# Side-chain replacements in a nanobody against a LigA domain protein

The starting design was a 120-residue nanobody (VHH) modelled against a bacterial protein containing the LigA subunit domain of the extradiol ring-cleavage dioxygenase LigAB.

Target: MAAVTPESSAHYHFPPAAAYRLNRCLFALKSDDAFRARYVADPDGAMRALGLDEADQAALRGGDRDDLVARGAHPYLVFMADLRLRMDRGTTTFEYF

Starting design: QVQLVESGGGLVQAGGSLRLSCAASGSTDSISNYGWYRQAPGKQRELVAWINSNGGDKYGDFVKGRFTISRGNAKNTVYLQMNSLSVEDTAVYYCAAKAYITLFYPKIYWGQGTQVTVSS

The predicted pose of the binder on its target:
Amino acid sequence: MAAVTPESSAHYHFPPAAAYRLNRCLFALKSDDAFRARYVADPDGAMRALGLDEADQAALRGGDRDDLVARGAHPYLVFMADLRLRMDRGTTTFEYF
Amino acid sequence: QVQLVESGGGLVQAGGSLRLSCAASGSTDSISNYGWYRQAPGKQRELVAWINSNGGDKYGDFVKGRFTISRGNAKNTVYLQMNSLSVEDTAVYYCAAKAYITLFYPKIYWGQGTQVTVSS
């Protein structure tokens, strides 16, 4: 993970905690079938379980790719998570409520 | 936002048939999938049948060919035809709809449920 973002911020996290968890969520949506199923069934619960704060949750609920990237989401992960959720629309059921 | 209203439940004799209906209203164009679930006393809610926008369907193992899910011509109504009912089918039946509100935010809407009671 690269170091400091370009903003002149007193927030010297590496990587910023919000960006890390947001990207972890997108990575799990791309790569983890079990997590994706949980997310589709209960997105708010899944986001809380990964520790996303309210701002990150709101950004995912809003679904704007440019907003997510501006917040530190990796464009590849945004693209791939979106793709995997589109594939889910045709095949997923909620068998384990 | 989407509202779902079930109808068609009631008391039926074992071996009989019922047809459940679910009417969707609101932002129904965002709905990708409809399903029927049921919950019997003391049991967890379980999938009965599910239908996607492409017409593909799926059934819980207990259905064993007895039930059929279908969509109405206008896409806002979904049906569950239940044949060869037995006492074990007694439950509250729920209509469900999955919609993607935005790219990354799926939401499941539930009806209030309709009681199906099968007497021997």

All structures and binding effects were predicted by computation, and nothing was measured experimentally. Numbering runs sequentially along each chain, without an antibody scheme.

The binder's CDR3 loop made most of the contacts. Its F104 sat in a largely hydrophobic pocket among the target's helices, while Y105 and P106 lay against target P43, and Y100 against target L85 and R89. CDR2 and framework residues met the target's C-terminal stretch, from G90 to F97. Each step was compared with the working design, the best variant up to that point.

## 1. L103I

Binder L103, in CDR3, touched target R65 and D82. Predicted affinity after L103I stood above that of the starting design, and the variant became the working design. Isoleucine kept both contacts and added target G63, so its earlier branch point may have fitted this surface better.

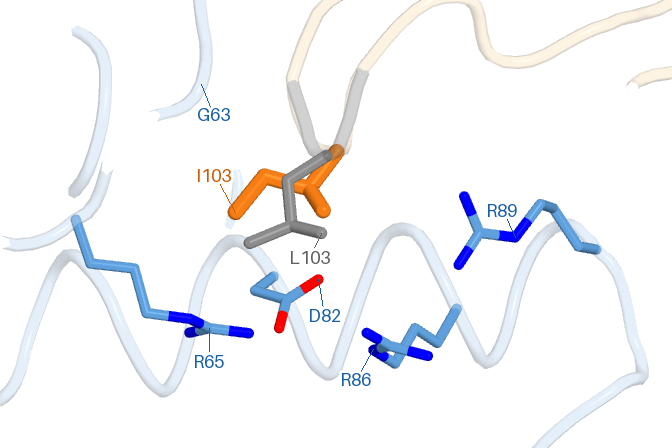
L103I near target G63, R65 and D82, with the old side chain gray, the new one orange and target residues blue. Each close-up shows one of several predicted models, with close polar atoms joined by dashes; some don't hold up in repeat predictions, and the text doesn't count them.

## 2. W50A + Y100W

In the working design, W50 of CDR2 made no consistent target contact, while Y100 of CDR3 rested on target L85 and R89. Benchmarked against that design, W50A + Y100W ranked higher for predicted binding, and both replacements were kept.

A50 touched target F94, W100 added target V40, and binder N33, A96 and K98 met target F97. A broader ring at 100 or less bulk at 50 could have helped, but this step could not separate them.

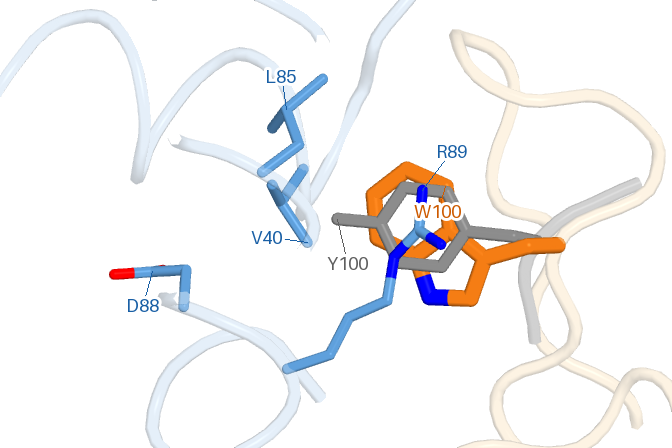
Y100W beside target V40, L85, D88 and R89.

## 3. A96I

Binder A96, at the base of CDR3, touched target F97. The thing to know about A96I was that it left the modelled interaction about the same, so alanine stayed. Isoleucine also touched only F97, suggesting that the extra bulk found little to do.

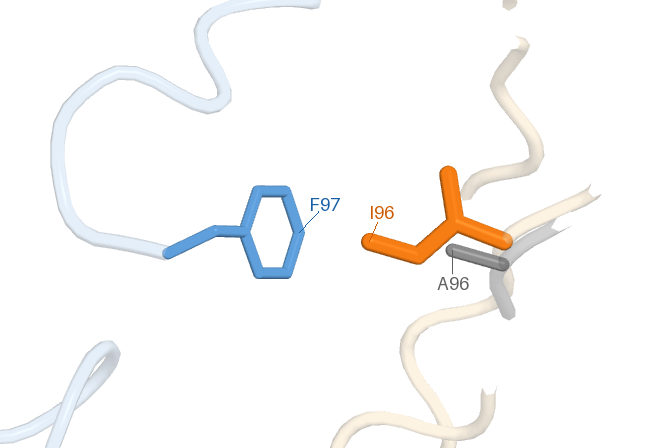
A96I beside target F97.

## 4. F104W

Binder F104 nestled among target L26, L60, L68, V78, A81, D82 and L85, its backbone hydrogen-bonded to target Y39. The predicted interaction suffered with F104W, which was dropped.

Tryptophan kept that bond and reached target L29 and G63, but lost L68 and V78. Other contacts shifted too: target L85 left binder W100 and met I103. The larger ring probably could not settle without disturbing its surroundings.

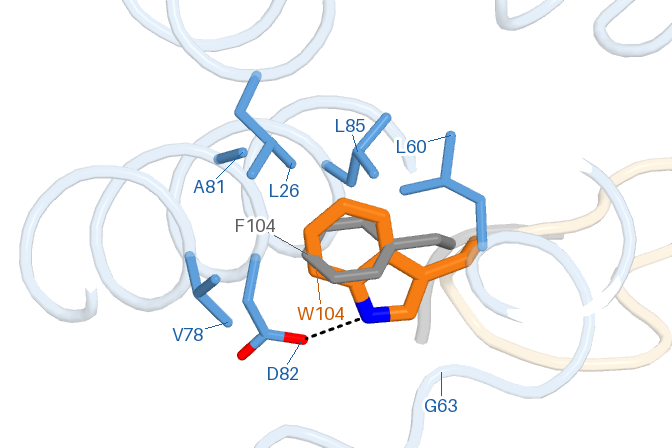
F104W among target L26, L60, G63, V78, A81, D82 and L85.

## 5. P106Y

Binder P106, in CDR3, lay against target V40 and P43. Incorporating P106Y sharply reduced predicted affinity, so proline stayed. Tyrosine hydrogen-bonded to the backbone of target V40 and A41, but binder S32, K98 and W100 each lost a contact. The new bonds apparently could not make up for proline's compact, rigid shape.

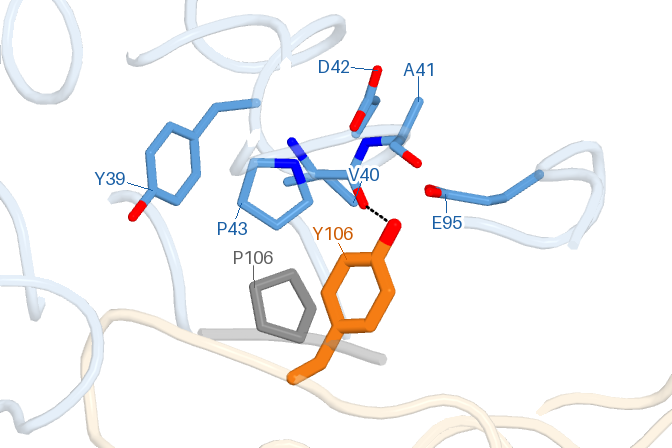
P106Y near target V40, A41 and P43.

## 6. Y105R

Binder Y105, in CDR3, touched target P43, D44 and R61 and hydrogen-bonded to D44. Computed affinity after Y105R stood far below that of the working design, and the replacement was discarded. Arginine could not be placed reliably, so no contacts were available to explain the loss.

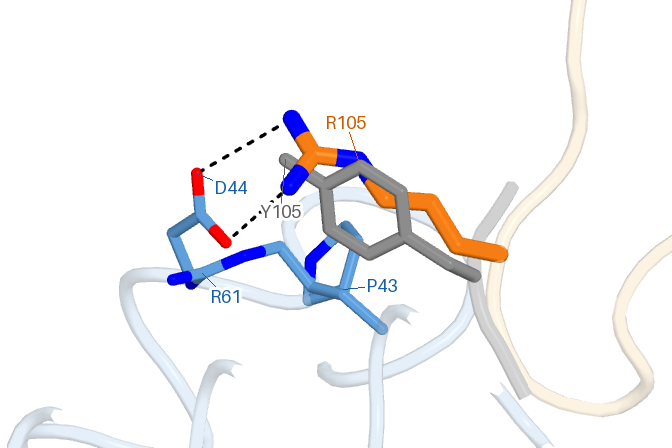
Y105R with target P43, D44 and R61.

## 7. Y105K

Y105K put lysine in place of the same tyrosine, beside target P43, D44 and R61. Against the working design, it ranked far lower for predicted binding and was set aside. Its placement was also uncertain. A flexible positive chain seemed a poor substitute for the ring, despite the acidic D44 nearby.

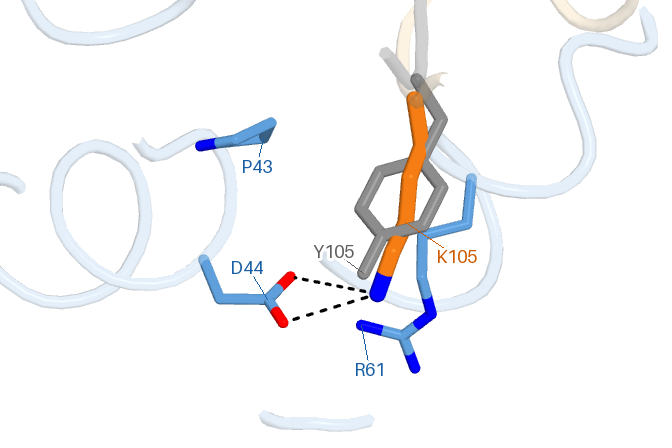
Y105K with target P43, D44 and R61.

## 8. N54S

Binder N54, in CDR2, hydrogen-bonded to the backbone of target G90. N54S left the predicted interaction essentially alone and was not adopted. Serine made the same bond, so either small polar residue seemed adequate.

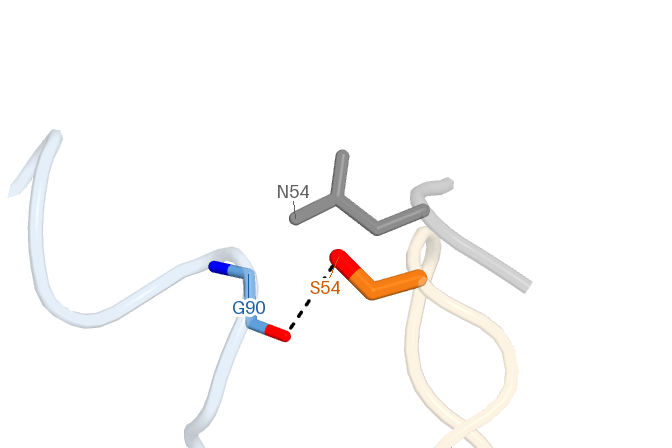
N54S beside target G90.

## 9. T102E

Binder T102, in CDR3, touched target R61 and G62 and hydrogen-bonded to the R61 backbone. The modelled interaction suffered with T102E, so threonine remained. Glutamate kept only the G62 contact, and several contacts elsewhere rearranged. Losing the short hydroxyl side chain probably cost more than a negative charge near R61 could return.

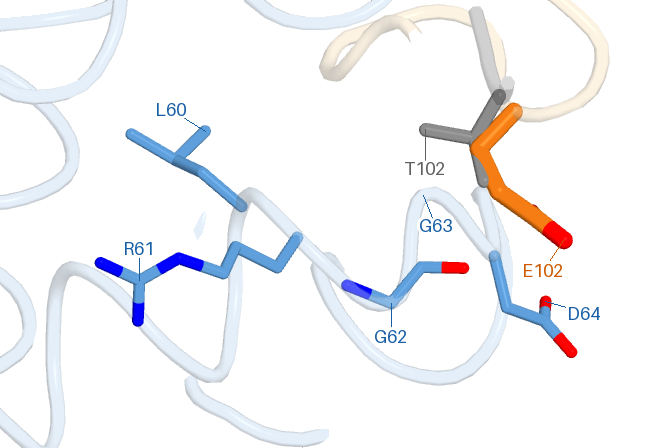
T102E near target R61, G62, G63 and D64.

## 10. T102S

T102S removed a methyl group from the threonine lying against target R61 and G62. Incorporating it boosted predicted affinity, and serine entered the working design. The bond to the R61 backbone survived, although the packing was lost. The hydroxyl was probably the useful part, but the contacts did not explain the gain.

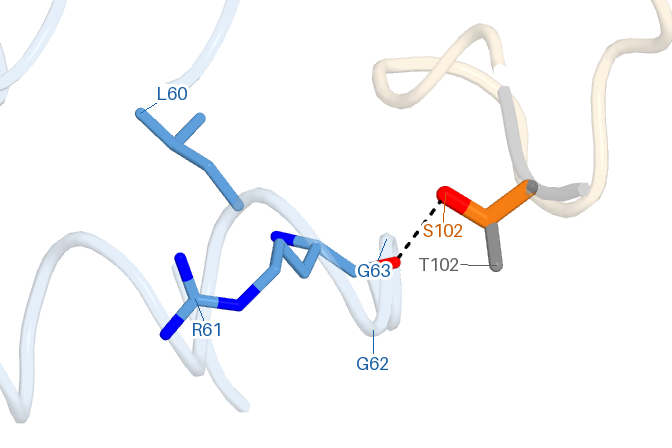
T102S near target L60, R61, G62 and G63.

## 11. K98V

Binder K98, in CDR3, touched target V40 and F97 and hydrogen-bonded to the V40 backbone. Predicted affinity after K98V stood about level with that of the working design, which kept lysine. Valine only grazed V40, but binder P106 reached target Y39 and binder I108 reached target A41, perhaps compensating.

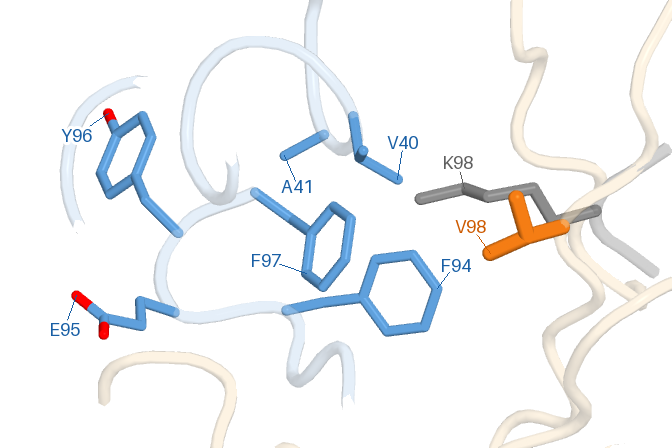
K98V near target V40, A41, F94 and F97.

## 12. F104L

F104L replaced the binder ring seated in the target's hydrophobic pocket. Benchmarked against the working design, it ranked far lower for computed binding and was dropped. Leucine kept the backbone bond to target Y39 but otherwise touched only A81 and D82. It was probably too small to fill the pocket.

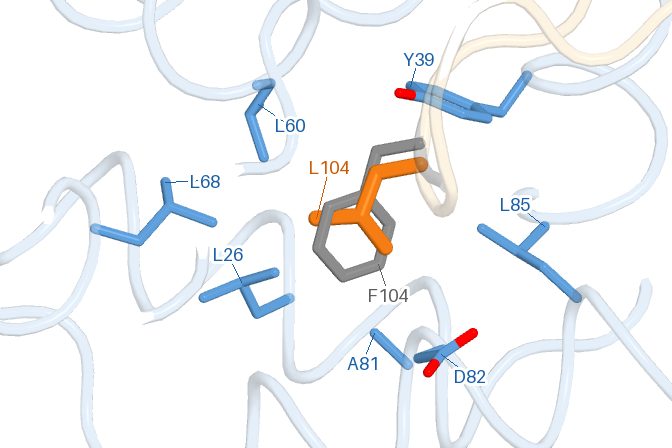
F104L among target L26, Y39, L60, L68, A81, D82 and L85.

## 13. S102K

Binder S102 hydrogen-bonded to the backbone of target R61. The thing to know about S102K was that it greatly weakened the predicted interaction, so serine stayed. Lysine lost the bond and touched only target G62, while binder K98, W100 and P106 each lost a contact. Like glutamate, it seemed too long to replace the hydroxyl.

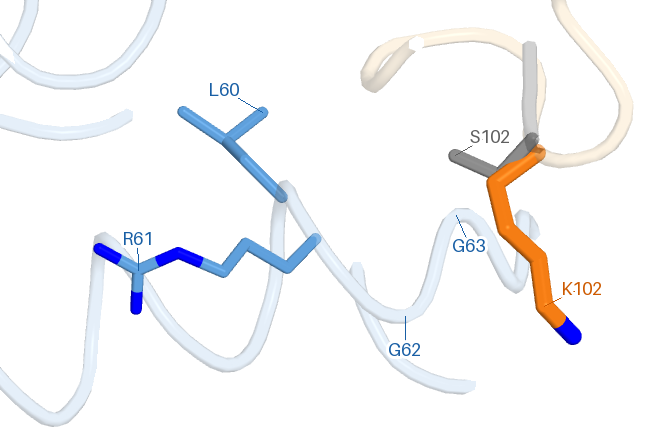
S102K near target L60, R61, G62 and G63.

## 14. P106L

Binder P106 still rested on target V40 and P43. The computed interaction suffered with P106L, which was not kept. Leucine held both contacts, but binder S32 lost target R89 and binder K98 lost target V40. Proline's restraint on the loop may have mattered beyond its own packing.

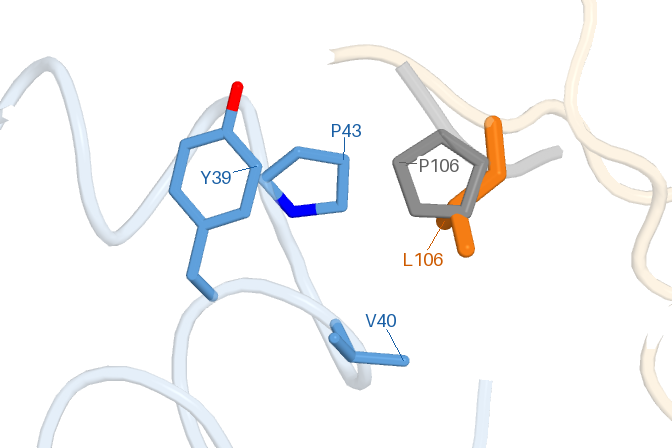
P106L beside target Y39, V40 and P43.

## 15. N52V + Y105W

Binder N52, in CDR2, touched target F94 and hydrogen-bonded to the T91 backbone, while binder Y105 met target P43, D44 and R61. Incorporating N52V + Y105W greatly reduced predicted affinity, and neither was retained.

Valine touched only target T92, and tryptophan kept P43 and R61 but lost D44. Each replacement removed a hydrogen bond, so either or both could have been responsible.

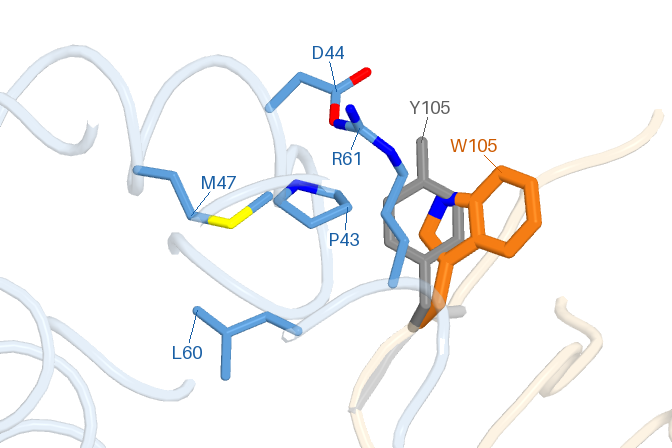
Y105W near target P43, D44, M47 and R61.

## 16. W100Y

Binder W100 touched target V40, L85 and R89, and W100Y restored the starting residue. Predicted affinity stood below that of the working design, so tryptophan remained. Tyrosine lost V40, and binder K98 lost its bond to that residue's backbone. This isolated a benefit of tryptophan, probably its reach from V40 across to L85 and R89.

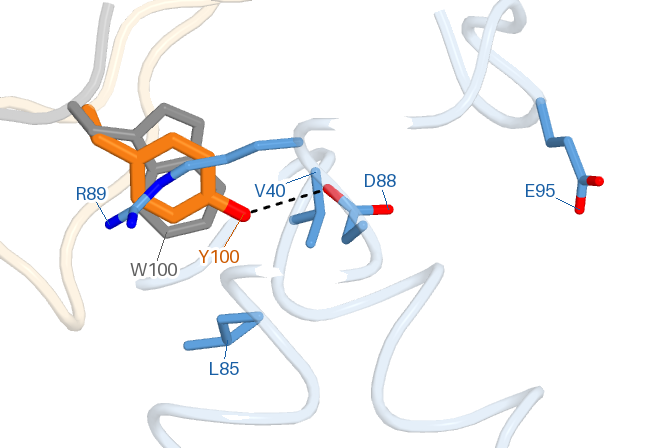
W100Y beside target V40, L85, D88 and R89.

## 17. P106K

P106K placed lysine where the binder's proline touched target V40 and P43. Compared with the working design, it ranked far lower for predicted binding and was discarded. Lysine touched V40 and bonded to its backbone, but lost P43, and binder K98 lost its own V40 bond. A flexible, charged chain probably supported the loop poorly.

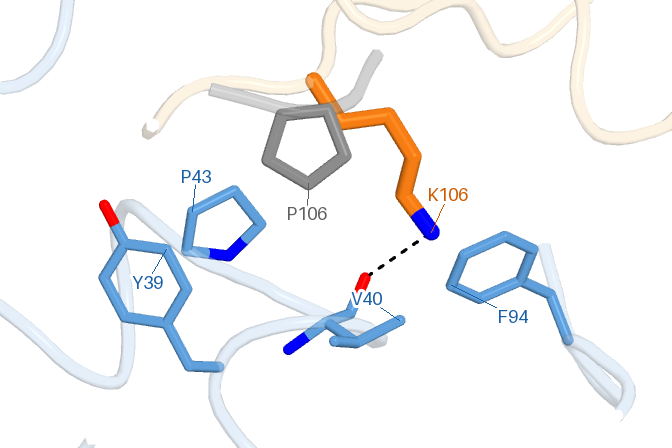
P106K near target Y39, V40, P43 and F94.

## 18. I108T

Binder I108, late in CDR3, touched target F97. I108T strengthened the predicted interaction and was carried forward. Threonine also touched F97, so the contacts did not explain why the smaller, more polar residue was favored.

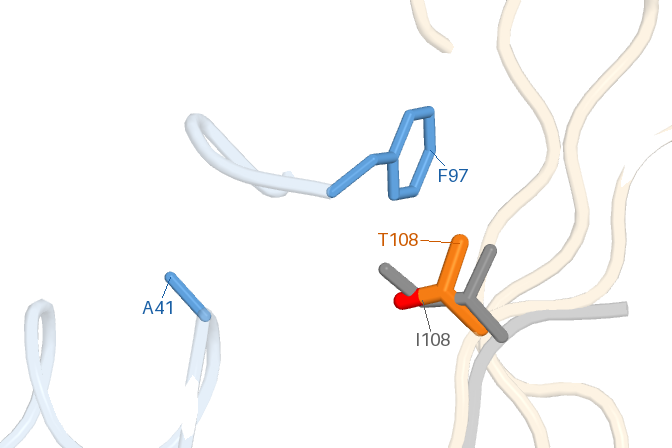
I108T beside target A41 and F97.

## The final design and what the target wants

The best design overall carried W50A + Y100W + T102S + L103I + I108T. It ranked far above the start for predicted binding, and its interface was modelled with confidence.

Final design: QVQLVESGGGLVQAGGSLRLSCAASGSTDSISNYGWYRQAPGKQRELVAAINSNGGDKYGDFVKGRFTISRGNAKNTVYLQMNSLSVEDTAVYYCAAKAWISIFYPKTYWGQGTQVTVSS

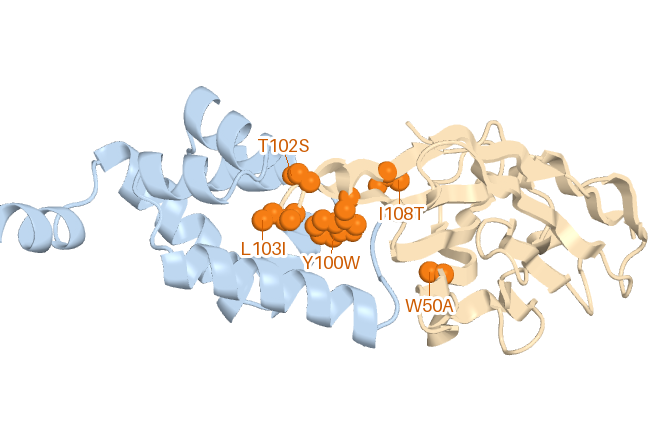
The whole final complex, with the target pale blue, the binder pale orange and side chains that differ from the start as orange spheres.

The predictions favored an interface carried by CDR3. Its anchor was phenylalanine at binder position 104, in the pocket lined by target L26, L60, L68, V78 and L85. Around it, they favored tryptophan at 100 to span target V40, L85 and R89, serine at 102 to bond to the target R61 backbone, and isoleucine over leucine at 103. Tyrosine at 105 suited target P43, D44 and R61, and proline at 106 suited target V40 and P43.

Further out, threonine was preferred to isoleucine at binder position 108. Positions 54, 96 and 98 each tolerated the one alternative tried, and alanine at 50 was never tested alone. The changes to avoid, by these predictions, were a larger or smaller side chain at 104, long charged residues at 102, positive residues at 105, and giving up proline at 106.